Engineer: The target is the RimP N-terminal domain-containing protein, a ribosome maturation factor from an Armatimonadota bacterium, possibly just one domain of it: MKQRRRLLHQRLEELAKVAKRICPEAEISFDLNRVEEIDAWLQVIVPDGKEEEVHDALRPLSEDIHQRDNLWIGLRILERSEVKDFELAGKERGG

The starting design is an 88-residue minibinder: MVRLRLRRVRVFRGPDGRPPVRLRIIERGSVLYFGVRYVVGGVVTDAIPLPAESVLRKLDRLARYASPSQLREIEEIKAAIREAAARQ

In silico complex, binder last:
């Protein structure tokens, strides 16, 4: 139990480093809530136009982690405009 | 502030005995947003609802890694998204 959680954190950090190397502007956070078979989530917010590049780099690494360590890390990759539009729309209250 | 309002949940069940996939169709004002959690070898699309075009693009990206049965399920989900967006 303790070793699995430690390994999970280590793998999240490894994926985050790859994302940052490809896209230094990436905003990265971890969501450790287990949902169904997914052990944790790596959230990566990137500048518009960078989603595919970051996804393509991380996807095979996430698969390797699943096959090698039996850890399932979900990838939540979003473009900055997607997040901003959602946040601004949610703050726009009609009175 | 216009709040998100859940309009409908569409449930898809793949032939491989995988857990059902739930497509959430969400209304904010007159605009529809879509939330879907789809898993292809440990990768999911998203939990934050997004406009149709964004979700379709992410599903197309996942399709490159999908098995034949997952491809059919992705196409069913995409068709549902397009249908809902077209009714708007």
């Amino acid at each position: 139990m303790k070793q699995r959680r430690r390994l999970l954190h280590q793998r999240l950090e490894e994926l985050a480093k790859v994302a940052k190397r490809i896209c230094p502007e990436a905003e990265i956070s971890f969501d450790l809530n287990r949902v169904e078979e997914i052990d944790a989530w790596l959230q990566v917010i990137v500048p518009d136009g960078k989603e595919e590049e970051v996804h393509d780099a991380l996807r095979p690494l996430s698969e390797d982690i699943h096959q090698r360590d039996n850890l399932w890390i979900g990838l939540r990759i979003l473009e900055r405009s997607e997040v901003k539009d959602f946040e601004l729309a949610g703050k726009e209250r009609g009175g | 502030m216009v709040r998100l309002r859940l309009r409908r949940v569409r449930v898809f069940r793949g032939p491989d005995g995988r857990p059902p996939v739930r497509l959430r169709i969400i209304e904010r004002g007159s605009v529809l947003y879509f939330g879907v959690r789809y898993v292809v070898g440990g990768v999911v699309t998203d939990a934050i609802p997004l406009p149709a075009e964004s979700v379709l693009r992410k599903l197309d990206r996942l399709a490159r890694y999908a098995s034949p049965s997952q491809l059919r399920e992705i196409e069913e989900i995409k068709a549902a998204i397009r249908e809902a967006a077209a009714r708007q």

Where do they meet?

Analyst: The binder's strands lie against the target's Trp41, Trp72, Leu75 and Arg76, and its loop at Ile48 and Pro49 touches the target's Phe86. Its helix faces the target's acidic Glu51, Glu52, Asp56 and Glu82. All structures and outcomes here come from computer prediction, with nothing measured in an assay. Each trial alters the template, meaning the best design so far. Replaced residues are always the binder's, and the residues they touch are the target's.

Engineer: The first trial puts asparagine in place of Gly14, which has no stable contact, and glycine in place of Asp46, which grazes Arg76. What happens?

Analyst: Predicted affinity falls, and no reliable binding pose emerges. Glycine may loosen the strand at position 46, though either replacement could be responsible.

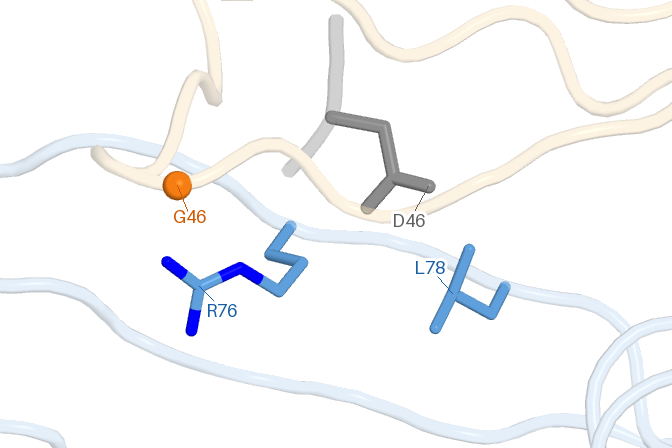
Glycine in place of Asp46, overlaid on the template's pose near the target's Arg76 and Leu78, with the old side chain gray, the new orange and target residues blue. Here and below, any dashes link polar atoms that lie close in one sampled model; the text goes by what most predictions agree on, which may be fewer bonds.

Engineer: How about methionine in place of Lys58 and proline in place of Arg61? Both helix residues form salt bridges with Glu51, and Lys58 also pairs with Glu82.

Analyst: Predicted affinity drops sharply, leaving the pose uncertain. Positive charges facing an acidic patch are gone, and proline probably disrupts the helix too.

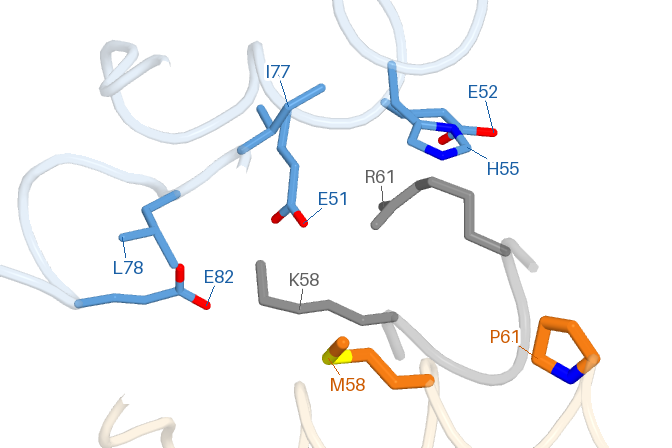
Methionine at 58 and proline at 61, overlaid on the template's pose near the target's Glu51, Glu52, His55 and Glu82.

Engineer: And alanine in place of Pro49, which rests on Phe86, with glutamine in place of Arg57, which pairs with Glu51 and Glu82?

Analyst: This variant is predicted to bind more weakly, with no dependable pose. Alanine likely offers the aromatic ring less surface, and neutral glutamine cannot form salt bridges.

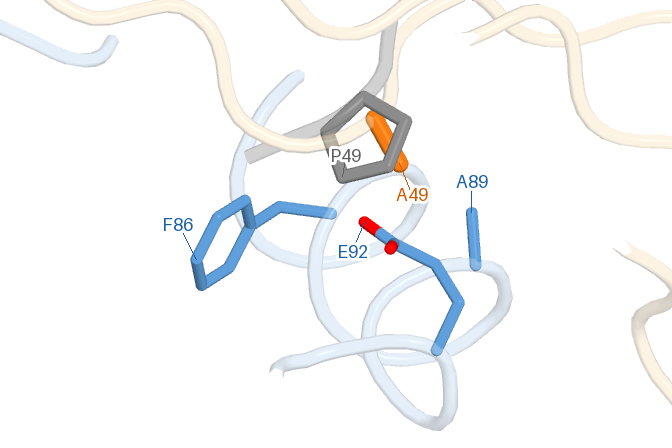
Alanine in place of Pro49, near the target's Phe86, Ala89 and Glu92.

Engineer: On the fourth strand, take tyrosine in place of Thr45, alanine in place of Asp46 and threonine in place of Ala47. Thr45 has no lasting contact, Asp46 brushes Arg76, and Ala47 leans on it.

Analyst: Predicted affinity rises, and this becomes the template. Tyr45 lies against His55, Arg59 and Leu75, hydrogen bonding to the first two. Ala46 touches Trp41 and makes a backbone hydrogen bond with Leu75, while Thr47 only skims Arg76. The ring's reach and the strand pairing plausibly help, but their shares cannot be separated.

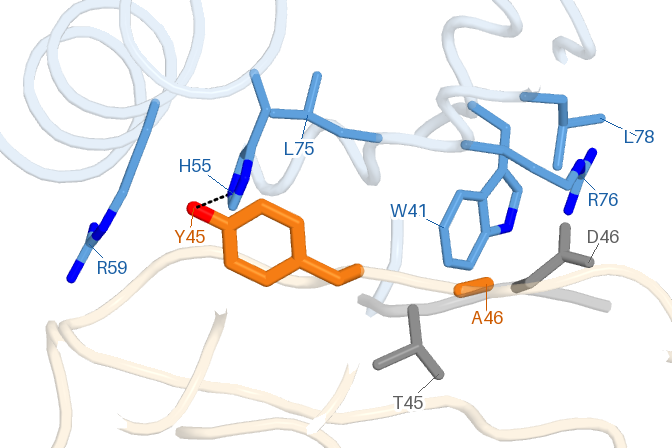
Tyrosine at 45 and alanine at 46, with the target's Trp41, His55, Arg59, Leu75 and Arg76.

Engineer: What about isoleucine in place of Val36, which is off the interface, and alanine in place of Val44? Val44 contacts Ile38, Trp41, Trp72 and Gly74, and its backbone bonds to Leu75.

Analyst: The pair is predicted to be beneficial and is carried forward. Ala44 retains Ile38, Trp41 and the backbone bond, and Ile36 stays clear of the target. A smaller side chain may let the strands settle together, though the contacts show no obvious gain.

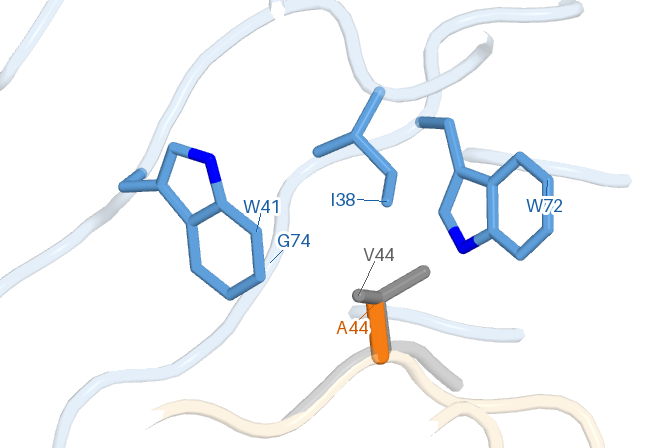
Alanine in place of Val44, beside the target's Ile38, Trp41, Trp72 and Gly74.

Engineer: Next come asparagine in place of Gly29 and lysine in place of Pro51, both loop residues without a steady partner.

Analyst: Predicted affinity increases, so both join the template. Asn29 hydrogen bonds to the backbone of Ala89, and the binder's Lys51 lies against Asp85. Elsewhere, the binder's Tyr33 gains Phe86 and its Tyr45 reaches Ile77. Both loops now engage the target's helix around Phe86, which may explain the gain.

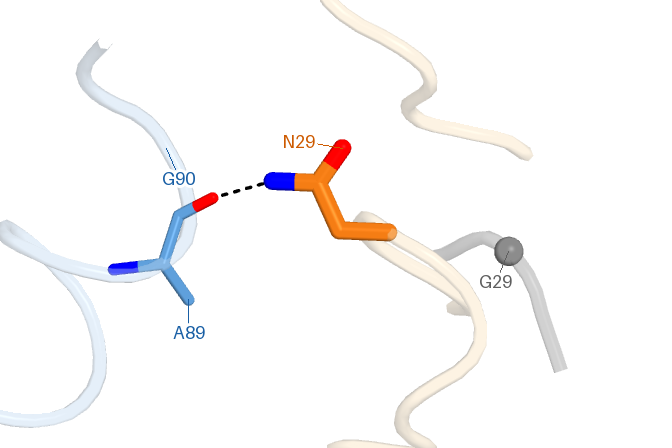
Asparagine in place of Gly29, near the target's Ala89 and Gly90.

Engineer: Suppose we put leucine in place of Pro19, which touches Trp72, and lysine in place of Arg64, which pairs with Glu52 and Asp56.

Analyst: That is predicted to be neutral, and the template stays. Leu19 keeps Trp72 and adds Glu36. Lys64 preserves both salt bridges, suggesting that either positive side chain serves there.

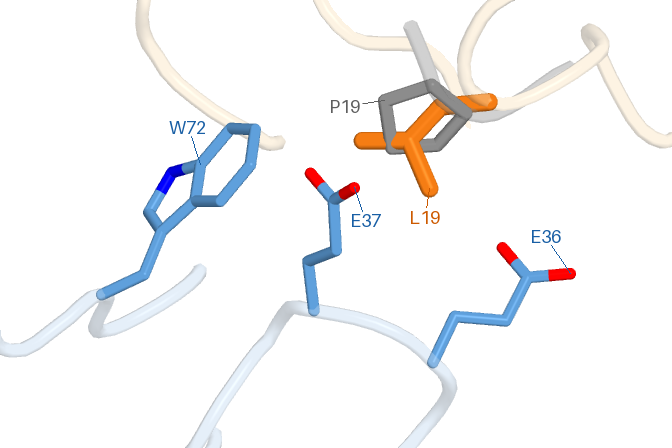
Leucine in place of Pro19, with the target's Glu36, Glu37 and Trp72.

Engineer: And leucine in place of Pro19 together with phenylalanine in place of Tyr33, which sits against Phe86 and Ala89?

Analyst: Predicted affinity is about the same, so neither is kept. Phe33 holds those contacts and adds Asp85. The tyrosine's hydroxyl appears dispensable.

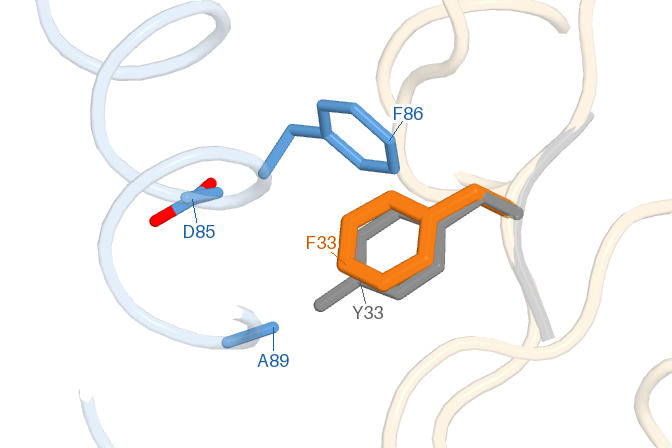
Phenylalanine in place of Tyr33, with the target's Asp85, Phe86 and Ala89.

Engineer: What if leucine in place of Pro19 accompanies leucine in place of Val9, a strand residue with no stable contact?

Analyst: Predicted affinity holds level, as does the template. Leu9 finds no partner, while Leu19 touches Glu36, Ile38 and Trp72. This loop seems to tolerate leucine without profiting from the extra contact.

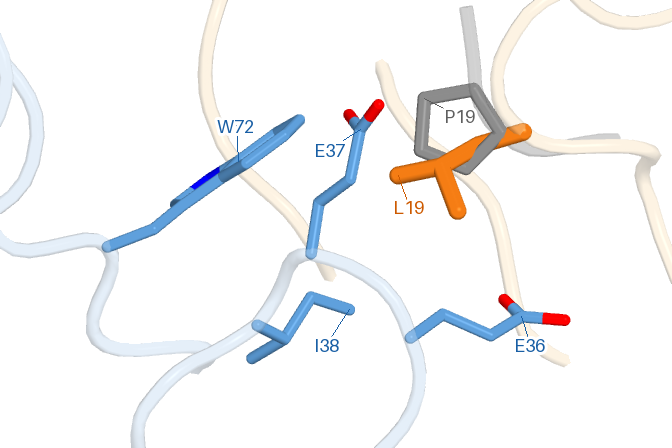
Leucine in place of Pro19, with the target's Glu36, Glu37, Ile38 and Trp72.

Engineer: How do aspartate in place of Val2 and glycine in place of Ser30 fare? Neither loop residue steadily touches the target in the template.

Analyst: They are predicted to be neutral and are left out. Asp2 just brushes Ala89 and Gly30 has no partner, so both positions look peripheral.

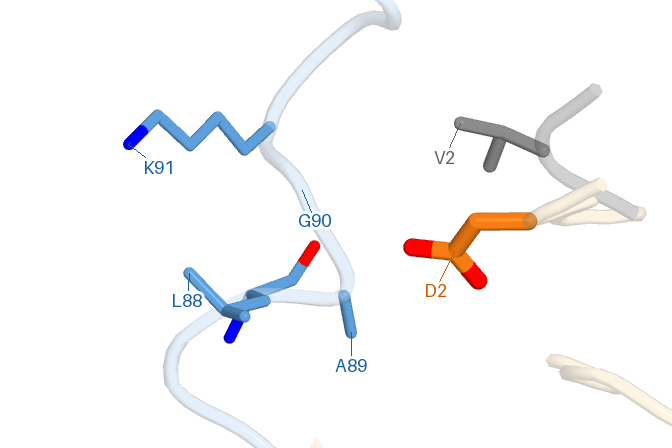
Aspartate in place of Val2, near the target's Leu88, Ala89, Gly90 and Lys91.

Engineer: Now phenylalanine in place of Asn29, leucine in place of Ala46 and isoleucine in place of Arg64. Asn29 bonds to Ala89's backbone, Ala46 meets Trp41, Arg76 and Leu75, and Arg64 pairs with Glu52 and Asp56.

Analyst: The design is predicted to bind far more weakly, and its placement is unresolved. These hydrophobic side chains cannot supply the hydrogen bond at 29 or the salt bridges at 64, and leucine may crowd the paired strands.

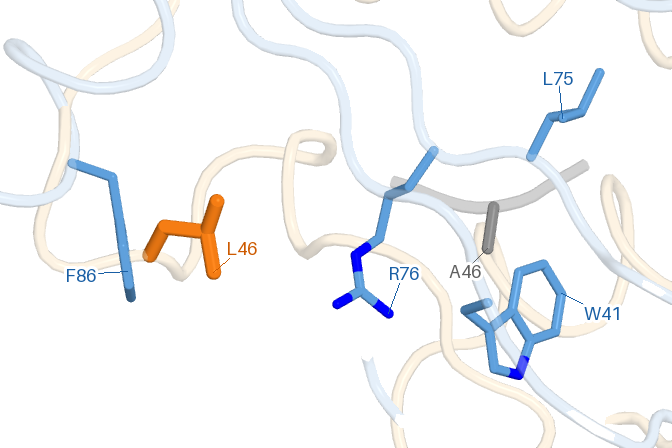
Leucine in place of Ala46, overlaid on the template's pose near the target's Trp41, Leu75, Arg76 and Phe86.

Engineer: Consider isoleucine in place of Arg22, which pairs with Glu36, and leucine in place of Tyr45. That tyrosine now lies against His55 and Ile77, hydrogen bonding to Glu51 and Ile77's backbone.

Analyst: Predicted affinity decreases steeply. Ile22 loses the salt bridge, Leu45 hardly reaches Trp41, and the binder's Ala44 and Ala46 lose their backbone bonds to Leu75. The tyrosine may anchor that strand pairing, although the lost charge could also contribute.

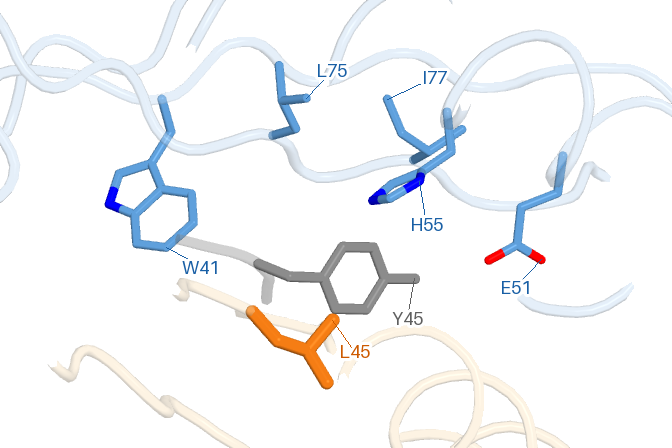
Leucine in place of Tyr45, with the target's Trp41, Glu51, His55, Leu75 and Ile77.

Engineer: What of valine in place of Arg22, the partner of Glu36, with leucine in place of Ala44, which nestles against Ile38, Trp41 and Trp72?

Analyst: They are predicted to be deleterious. Val22 has no stable contact, while Leu44 keeps the alanine's contacts, including the backbone bond, and adds Gly74. The missing salt bridge or the added bulk could account for it.

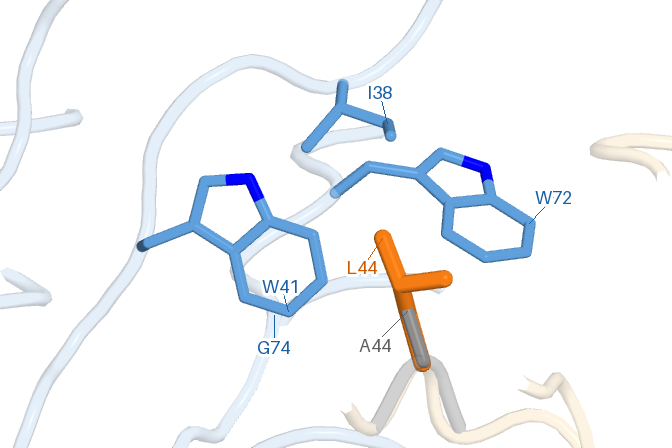
Leucine in place of Ala44, among the target's Ile38, Trp41, Trp72 and Gly74.

Engineer: Take serine in place of Gly14, threonine in place of Val43 and valine in place of Ala44. Gly14 is away from the target, Val43 touches Arg59 and Leu75, and Ala44 sits by Ile38 and the tryptophans.

Analyst: Predicted affinity falls a long way. Ser14 makes no contact, Thr43 adds a hydrogen bond to Arg59's backbone, and Val44 adds Gly74, while the binder's Tyr45 stops resting on Ile77. The contacts hardly explain so large a loss, though it fits a preference for alanine at 44.

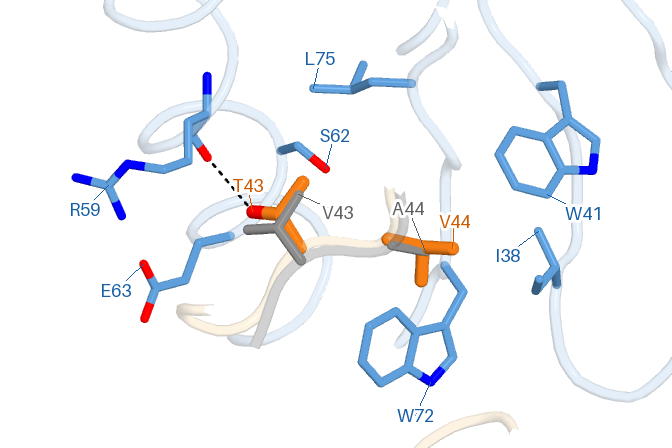
Valine at 44 and threonine at 43, with the target's Ile38, Trp41, Arg59, Trp72 and Leu75.

Engineer: And isoleucine in place of Pro19, on Trp72, with proline in place of Thr47, which skims Arg76 and Leu78?

Analyst: That is predicted to be strongly deleterious. Ile19 trades Trp72 for Glu37, Pro47 presses on Arg76, and the binder's Tyr45 loses Ile77. Since leucine is tolerated at 19, proline distorting the strand is a reasonable suspect, but branched isoleucine is not cleared.

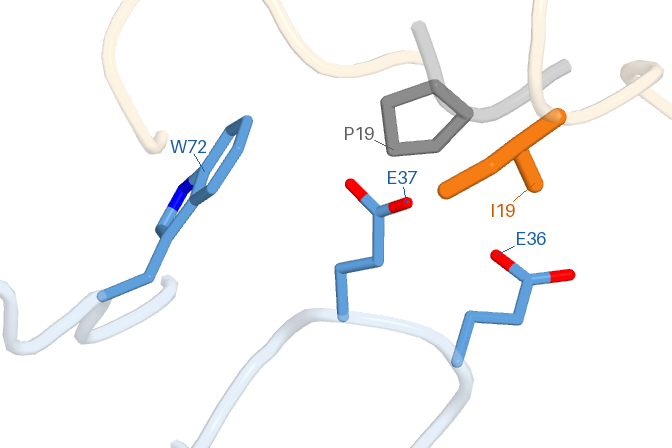
Isoleucine in place of Pro19, near the target's Glu36, Glu37 and Trp72.

Engineer: What follows from isoleucine in place of Arg28 and aspartate in place of Ile48? Arg28 bonds to Phe86's backbone and lies along Phe86, Ala89 and Gly90, while Ile48 contacts Leu78 and Val83.

Analyst: Predicted affinity plunges, and no trustworthy pose remains. Aspartate would bring a charge against a hydrophobic patch, and isoleucine cannot make arginine's side-chain hydrogen bond.

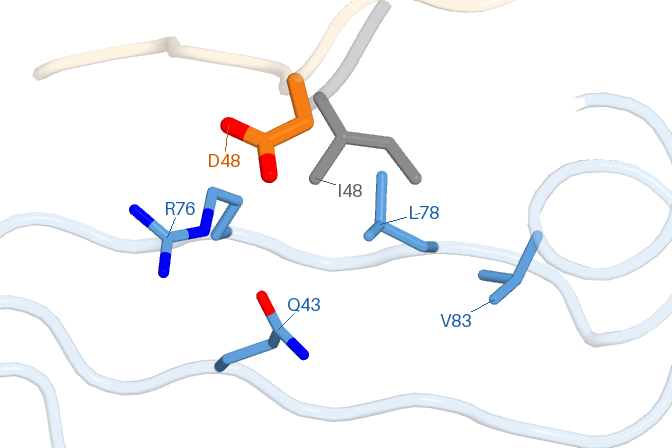
Aspartate in place of Ile48, overlaid on the template's pose near the target's Gln43, Arg76, Leu78 and Val83.

Engineer: How about lysine in place of that same Arg28, threonine in place of Arg37 and methionine in place of Ala46? Arg37 rests on Val35 and Trp41, and Ala46 on Trp41 and Arg76.

Analyst: The variant is predicted to bind more weakly. Lys28 keeps Phe86 but loses Ala89 and Gly90, Thr37 scarcely reaches Trp41, and Met46 keeps the alanine's contacts. The arginines probably matter for their broad packing surfaces, though methionine's bulk may also hurt.

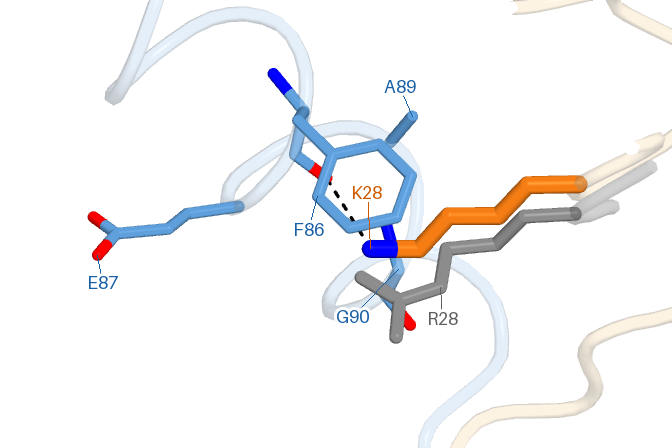
Lysine in place of Arg28, with the target's Phe86, Glu87, Ala89 and Gly90.

Engineer: Then arginine in place of Tyr45, serine in place of Lys58 and lysine in place of Tyr65? Tyr45 meets Glu51, His55 and Ile77, Lys58 pairs with Glu51 and Glu82, and Tyr65 bonds to Asp56 and lies on Arg59.

Analyst: Predicted affinity decreases greatly, with no convincing pose. Aromatic packing and salt bridges are removed together, and lysine at 65 may repel the target's Arg59.

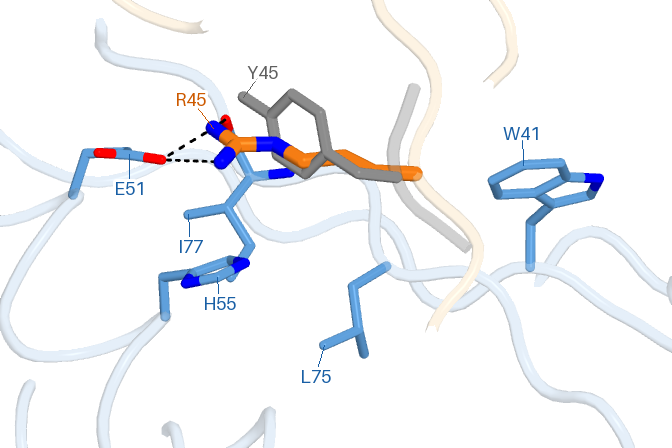
Arginine in place of Tyr45, with the target's Trp41, Glu51, His55, Leu75 and Ile77.

Engineer: Which design is best overall?

Analyst: The template from the sixth trial, carrying Asn29, Ile36, Ala44, Tyr45, Ala46, Thr47 and Lys51. It is predicted to bind far more tightly than the start, with a confidently modelled interface: MVRLRLRRVRVFRGPDGRPPVRLRIIERNSVLYFGIRYVVGGVAYATIPLKAESVLRKLDRLARYASPSQLREIEEIKAAIREAAARQ

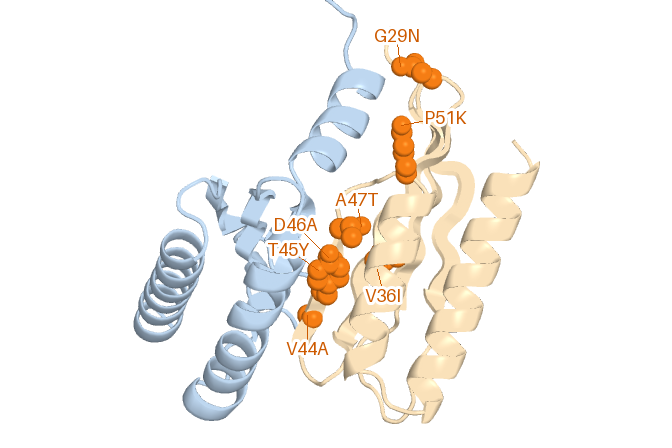
The whole final complex, with the target pale blue, the binder pale orange and side chains that differ from the start as orange spheres.

Engineer: So what does this target want from a binder?

Analyst: Replacements come in groups, so each position's role is an inference. The predictions favor a binder strand paired with the target's Leu75, with small side chains at 44 and 46 and a tyrosine between them reaching the target's His55 and Ile77. They also favor a positive helix face, with arginine or lysine at 57, 58, 61 and 64 meeting the target's Glu51, Glu52, Asp56 and Glu82, and Tyr65 alongside.

Around the target's Leu78, Val83 and Phe86, they favor nonpolar packing from the binder's Ile48, Pro49 and a ring at 33, with its Arg28 and Asn29 bonding to the target's backbone and its Lys51 beside the target's Asp85. On the other flank, the binder's Arg22 pairs with the target's Glu36, and its Arg37 covers the target's Trp41.

The predictions argue against removing those charges or Tyr45, enlarging 44 or 46, putting a charge at 48, or placing proline in the binder's pairing strand or helix.